# Substitutions in a minibinder against CcmA

The target was the bacterial cell shape determination protein CcmA.

Target sequence: MIKRVLKKPKEEGGENSEALISGLLGTGSRFEGRISFSGALRIDGVVHGEILCKSGWPSKVIITENAEVEANIVADEVIVSGSLCGNIKAIDRLELRAPGRIEGLVYSSDFSIEDGALFQGECIMIRNLADDEKEAFKLEGFYEIHRQSSIYEDLRKD

Starting minibinder sequence: SEAARRRRARAKAERFIRQFLAQNADKIWRVEYQYLPETGNPELKFFLEGAKEPAFTFELYVPPEQ

Structure prediction before any mutation:
Amino acid sequence: MIKRVLKKPKEEGGENSEALISGLLGTGSRFEGRISFSGALRIDGVVHGEILCKSGWPSKVIITENAEVEANIVADEVIVSGSLCGNIKAIDRLELRAPGRIEGLVYSSDFSIEDGALFQGECIMIRNLADDEKEAFKLEGFYEIHRQSSIYEDLRKD
Amino acid sequence: SEAARRRRARAKAERFIRQFLAQNADKIWRVEYQYLPETGNPELKFFLEGAKEPAFTFELYVPPEQ
Repeated sequence: MIKRVLKKPKEEGGENSEALISGLLGTGSRFEGRISFSGALRIDGVVHGEILCKSGWPSKVIITENAEVEANIVADEVIVSGSLCGNIKAIDRLELRAPGRIEGLVYSSDFSIEDGALFQGECIMIRNLADDEKEAFKLEGFYEIHRQSSIYEDLRKD
Repeated sequence: SEAARRRRARAKAERFIRQFLAQNADKIWRVEYQYLPETGNPELKFFLEGAKEPAFTFELYVPPEQ
């Protein structure tokens, strides 16, 4: 096991992460993998894989103008100003801001699109899920959503 | 081989940890590493000072050896 301790954060120690982390996923960075997080996550670089919030805490993913994200995403709120391709479960809200672009499948309770942004794909409002889909969606929305990749693959083939 | 995959996973994890800490140096982090033999991928957990739960968990994708 690798352990490392650096400088103490100024004035801010906490039991969970609510601070935005931009340096890891900043412009020019590239990440391929799975991210599990709590609180807020800002992405300014390239991400391929999965971005999944932990249950029990409000979560927000912010994808800025310079970001290129190809990922399945699960969070309470997702705000997109850059390029996003994938299956997105934005439980409470998805906001697509200009000049942002989303291509793929969106599940959300509220979806807004600013003039000048581009959405290509399908949006399924969570209230419109079939009863068995709602149960599976809720059980896996915060814990195990990445284990349903076959459903997302089928929807992306078209 | 398993040893080769484990070595590549560790190298990728060490590189990622170095980058993470350099880009987040204004905070104090505790890092835990685990090799996942089922996938051949390293898993990294980053804890803020005093936290019982990680703020971030990363599984880094390591390509299969050719």

All structures and binding effects described here were predicted computationally, not measured.

## Leucine in place of Phe16

With leucine in place of Phe16, in the binder's first helix, the design was predicted to match the parent sequence, initially the starting minibinder. Phenylalanine had rested against target Leu24 and Phe31, whereas leucine reached only Phe31. The pose shifted: binder Gln23 left target Gly23, binder Phe20 met target Leu25, and binder Asn24 touched Gly23 and hydrogen-bonded to the target's Leu24 backbone. These gains may have offset the losses. Phe16 was retained.

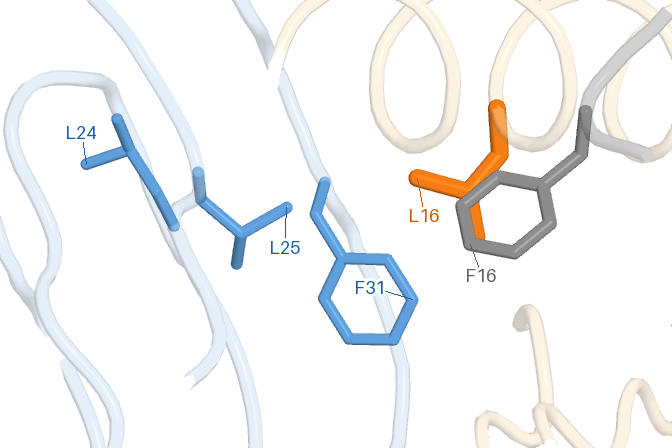
Leucine (orange) in place of binder Phe16 (gray), with target Leu24, Leu25 and Phe31 (blue). Here and below, any dashes link polar atoms that lie close in one sampled model; the discussion ignores those that don't recur across predictions.

## Lysine in place of Phe58

For lysine in place of Phe58, in the binder's third strand, the predicted binding verdict was strongly unfavorable. The ring had lain against target Phe31 and Ile35. The variant gave no reliable pose, so its contacts could not be read. A charged amine is costly to bury among nonpolar side chains, which probably explained the loss. The substitution was dropped.

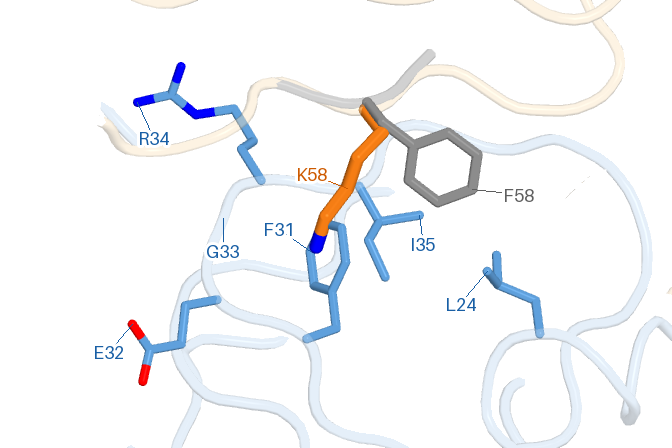
Lysine in place of Phe58, overlaid on the earlier design's pose, with target Leu24 and Phe31 through Ile35.

## Serine in place of Ala55

With serine in place of Ala55, also in the third strand, the design ranked far above the parent sequence in predicted binding. Alanine had only grazed target Ser36, Phe37 and Ser38, while serine formed a backbone-to-backbone hydrogen bond with Ser38. The pose also moved. Binder Phe16 and Phe20 switched from target Leu24 to Leu25, and binder Gln23 traded its contact with target Gly23 for a hydrogen bond to the Gly26 backbone.

Because the bond to Ser38 used main-chain atoms, the gain plausibly came from longer strand pairing and a reseated helix more than from the hydroxyl itself. This design became the parent sequence.

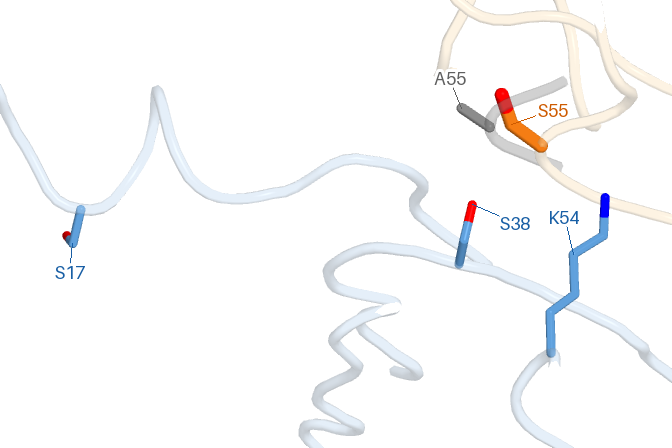
Serine in place of Ala55, with target Ser17, Ser38 and Lys54.

## Lysine in place of Ile17

Once lysine stood in place of Ile17, in the first helix, the parent sequence was predicted to be outperformed. Neither residue held a consistent contact with the target. The pose shifted, separating binder Leu48 from target Ser22 and binder Tyr61 from target Gly33, so the contacts did not explain the improvement. The new parent sequence carried both Lys17 and Ser55.

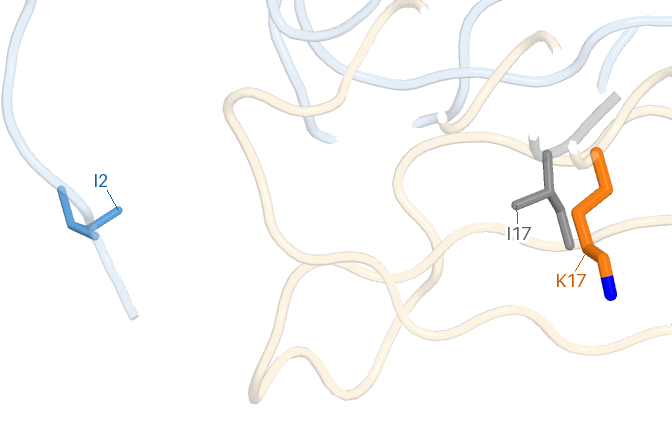
Lysine in place of Ile17, with target Ile2.

## Phenylalanine in place of Lys27

Phenylalanine in place of Lys27, in a binder loop, drew an unfavorable prediction for binding. Lysine had just brushed target Ile21 and Ser22, whereas the ring lay against Arg4 and Leu6 near the start of the target chain. A bulky aromatic group may have suited this loop poorly, although the added contacts gave no clear cause. Lys27 stayed.

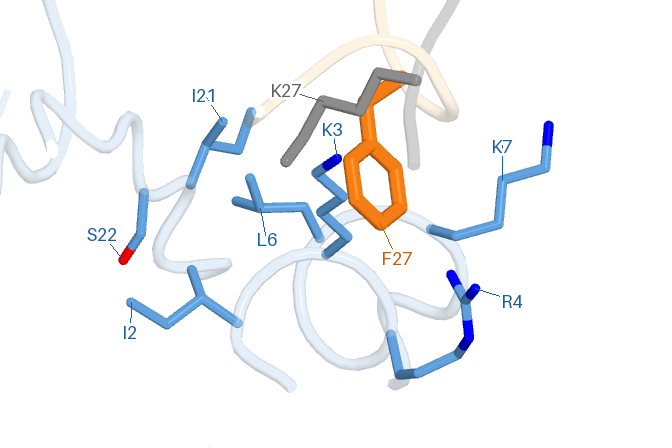
Phenylalanine in place of Lys27, with target residues including Arg4, Leu6, Ile21 and Ser22.

## Aspartate in place of Glu59

Aspartate in place of Glu59, in the third strand, left the design alongside the parent sequence in predicted binding. Glutamate had engaged target Arg34 through both backbone hydrogen bonding and a salt bridge. The shorter aspartate kept only the backbone pairing, suggesting that the salt bridge contributed little. Glu59 was kept.

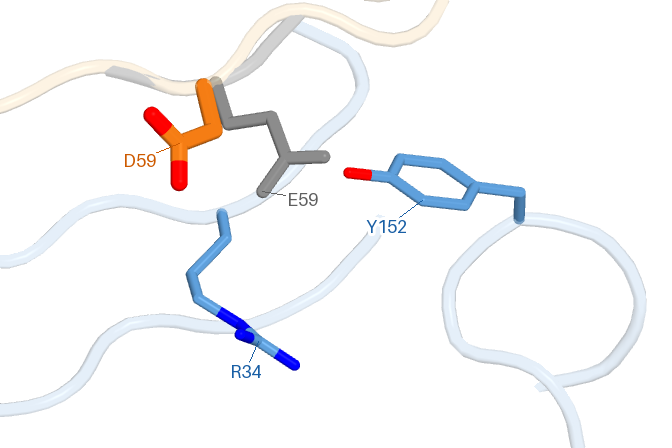
Aspartate in place of Glu59, with target Arg34 and Tyr152.

## Leucine in place of Phe56

With leucine in place of Phe56, in the same strand, the parent sequence was matched in modelled binding. The ring had covered target Ser22, Gly23, Phe37 and Leu41, while leucine touched only Ser22 and Phe37. A smaller hydrophobic group apparently supplied enough of the packing here. The parent sequence was unchanged.

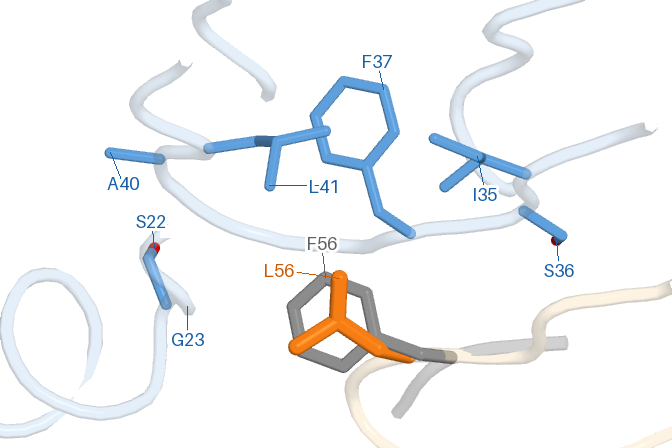
Leucine in place of Phe56, with target residues including Ser22, Gly23, Phe37 and Leu41.

## Phenylalanine in place of Leu48

For phenylalanine in place of Leu48, in the binder's second strand, the computed binding verdict was neutral. Leucine had no lasting target contact in the parent sequence. The larger ring reached target Ile21, and binder Phe56 gained a contact with target Ala40. This extra nonpolar packing seemed too peripheral to matter, and it was not carried forward.

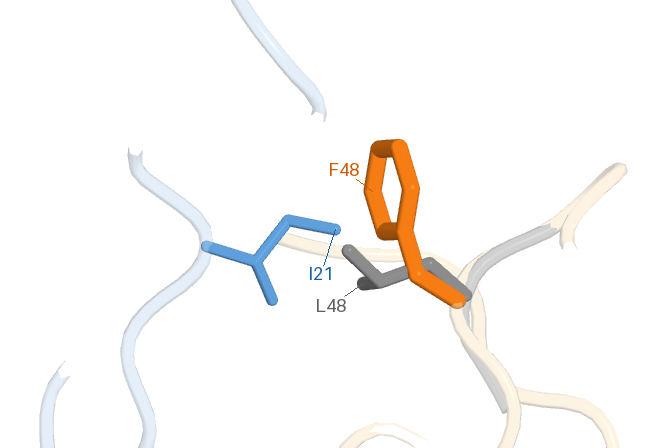
Phenylalanine in place of Leu48, with the old binder overlaid on the new pose and target Ile21 shown.

## Glutamate in place of Ala11

With glutamate in place of Ala11, in the first helix, the design was expected to bind about as well as the parent sequence. Neither side chain engaged the target consistently, so the added charge presumably had little to act on. Ala11 remained.

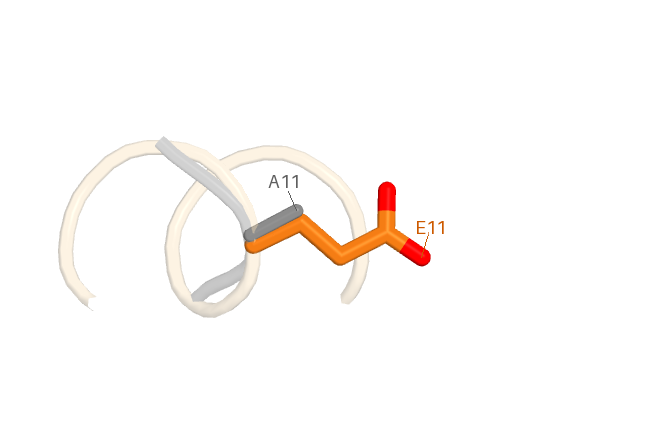
Glutamate in place of Ala11, with no target residue near enough to be drawn.

## Arginine in place of Lys27

Putting arginine in place of Lys27 was predicted to give a binder equal to the parent sequence. Where lysine had made glancing contact, arginine hydrogen-bonded to the backbone of target Ile21 and Ser22 and leaned on Ser22. Its guanidinium group is a good donor, but bonds to a target loop may have done little more than replace bonds to water. The substitution was not adopted.

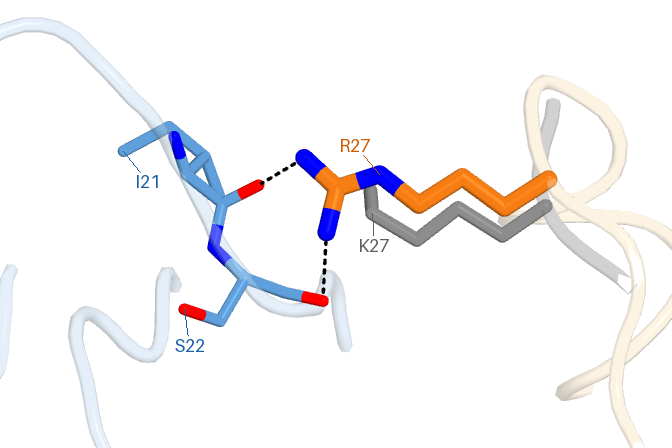
Arginine in place of Lys27, with target Ile21 and Ser22.

## Glutamine in place of Ser55

Glutamine in place of Ser55 gave a neutral prediction for binding. It preserved serine's backbone pairing with target Ser38. Its longer side chain also touched target Ser22 and added hydrogen bonds to Ser22 and to both the side chain and backbone of Ser38. The tie supported the inference that the shared main-chain pairing mattered more than side-chain bonds. Ser55 was retained.

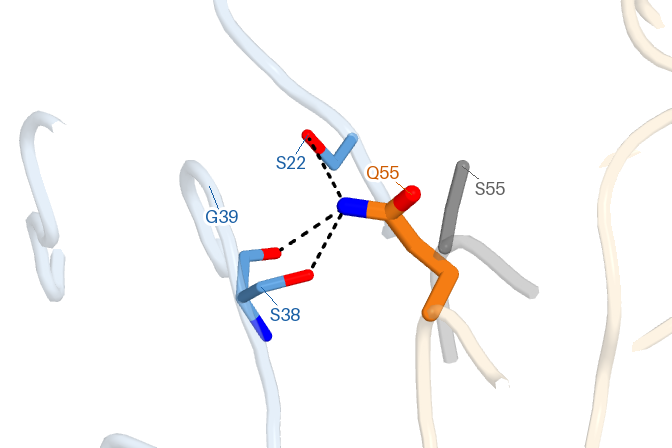
Glutamine in place of Ser55, with target Ser22, Ser38 and Gly39.

## Methionine in place of Asn24

With methionine in place of Asn24, in the loop after the first helix, the design fell far below the parent sequence in predicted binding. Asparagine had sat against target Leu24 and hydrogen-bonded to its backbone. Methionine touched target Gly23 and Leu24 but had no amide to make that bond, and binder Gln23 lost its packing against target Gly26. The asparagine probably anchored this end of the helix in a way that nonpolar contact could not. Asn24 stayed.

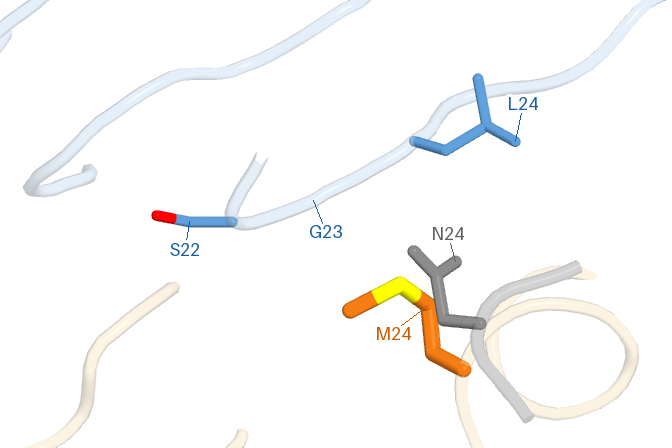
Methionine in place of Asn24, with target Ser22, Gly23 and Leu24.

## Arginine in place of Glu38

With arginine in place of Glu38, in a binder loop, the modelled binding matched that of the parent sequence. Neither residue made a persistent target contact, which likely explained why reversing the charge had so little effect. Glu38 was kept.

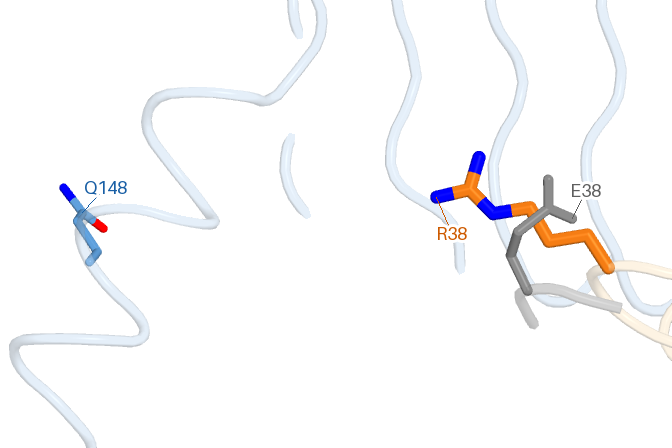
Arginine in place of Glu38, with target Gln148.

## Glutamate in place of Gln23

For glutamate in place of Gln23, late in the first helix, the predicted binding verdict was neutral. Glutamine had packed against target Gly26 and hydrogen-bonded to the backbone of Gly26 and Thr27. Glutamate, similar in shape but lacking the amide donor, kept the Gly26 interactions and lost the Thr27 bond, which therefore appeared dispensable. The parent sequence kept Gln23.

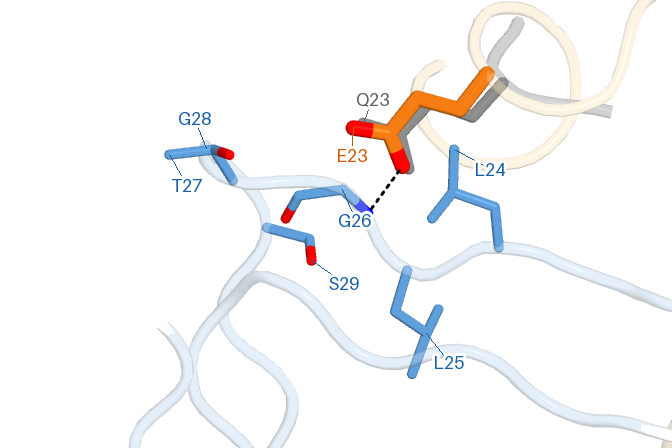
Glutamate in place of Gln23, with target Leu24 through Ser29.

## Valine in place of Lys27

Valine in place of Lys27 ranked level with the parent sequence in computed binding. The short, branched side chain gave up lysine's faint contact with target Ile21 and Ser22. Since lysine, arginine and valine fared alike, positive charge seemed unnecessary here, and the phenylalanine penalty more likely reflected its ring. Valine was not carried forward.

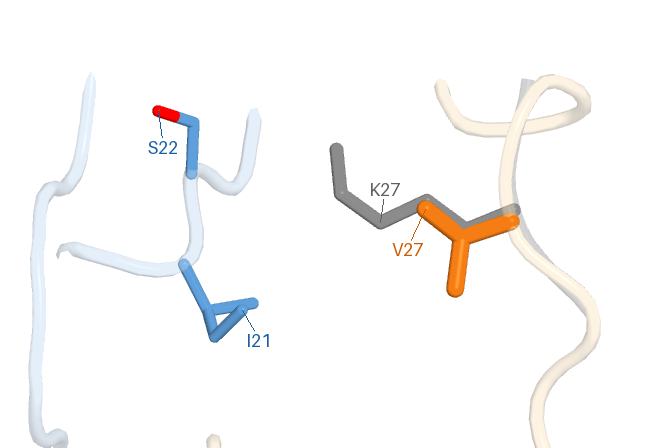
Valine in place of Lys27, with target Ile21 and Ser22.

## Phenylalanine in place of Tyr61

With phenylalanine in place of Tyr61, just past the third strand, the design was predicted to equal the parent sequence. Both residues packed against target Glu32 and paired with its backbone, and phenylalanine also touched target Gly33 and Arg34. The tyrosine hydroxyl thus appeared unnecessary. Tyr61 remained.

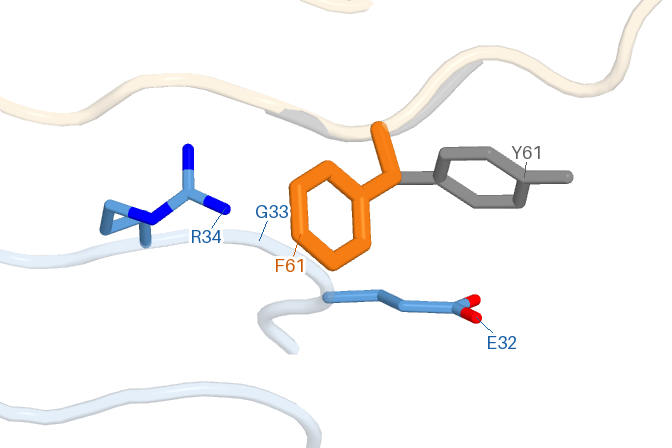
Phenylalanine in place of Tyr61, with target Glu32, Gly33 and Arg34.

## The resulting design

The best design carried serine in place of Ala55 and lysine in place of Ile17. It was predicted to bind far better than the starting minibinder, with a confidently modelled interface.

Final sequence: SEAARRRRARAKAERFKRQFLAQNADKIWRVEYQYLPETGNPELKFFLEGAKEPSFTFELYVPPEQ

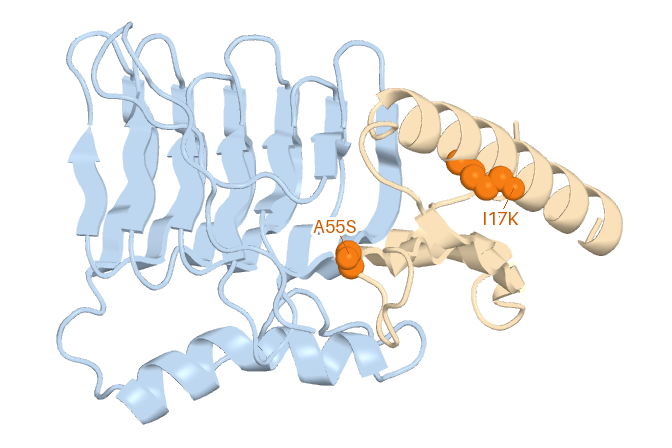
The final complex, with the target in pale blue, the binder in pale orange and the side chains that differ from the start as orange spheres.

## What the predictions favored for CcmA

The predictions favored a binder strand paired along the target's own, with the backbones of binder residues 55, 57, 59 and 61 bonded to target Ser38, Ser36, Arg34 and Glu32, respectively. Serine or glutamine served at position 55, either acidic residue at 59, and tyrosine or phenylalanine at 61.

Hydrophobic side chains lay between these bonds. Binder Phe58 covered target Leu25, Phe31 and Ile35, binder Leu60 met Phe31, and either phenylalanine or leucine at position 56 reached target Phe37. From the helix, binder Phe16 and Phe20 converged on target Leu25. Polar groups addressed the target backbone nearby, with binder Asn24 bonding to Leu24 and glutamine or glutamate at position 23 bonding to Gly26. Lysine was preferred over isoleucine at binder position 17, for reasons the contacts did not reveal.

The predictions argued most strongly against lysine at hydrophobic position 58 and against losing the hydrogen-bonding amide at 24, and they also disfavored phenylalanine at 27. Extra peripheral contacts and charge changes at binder positions 11 and 38 brought no predicted benefit.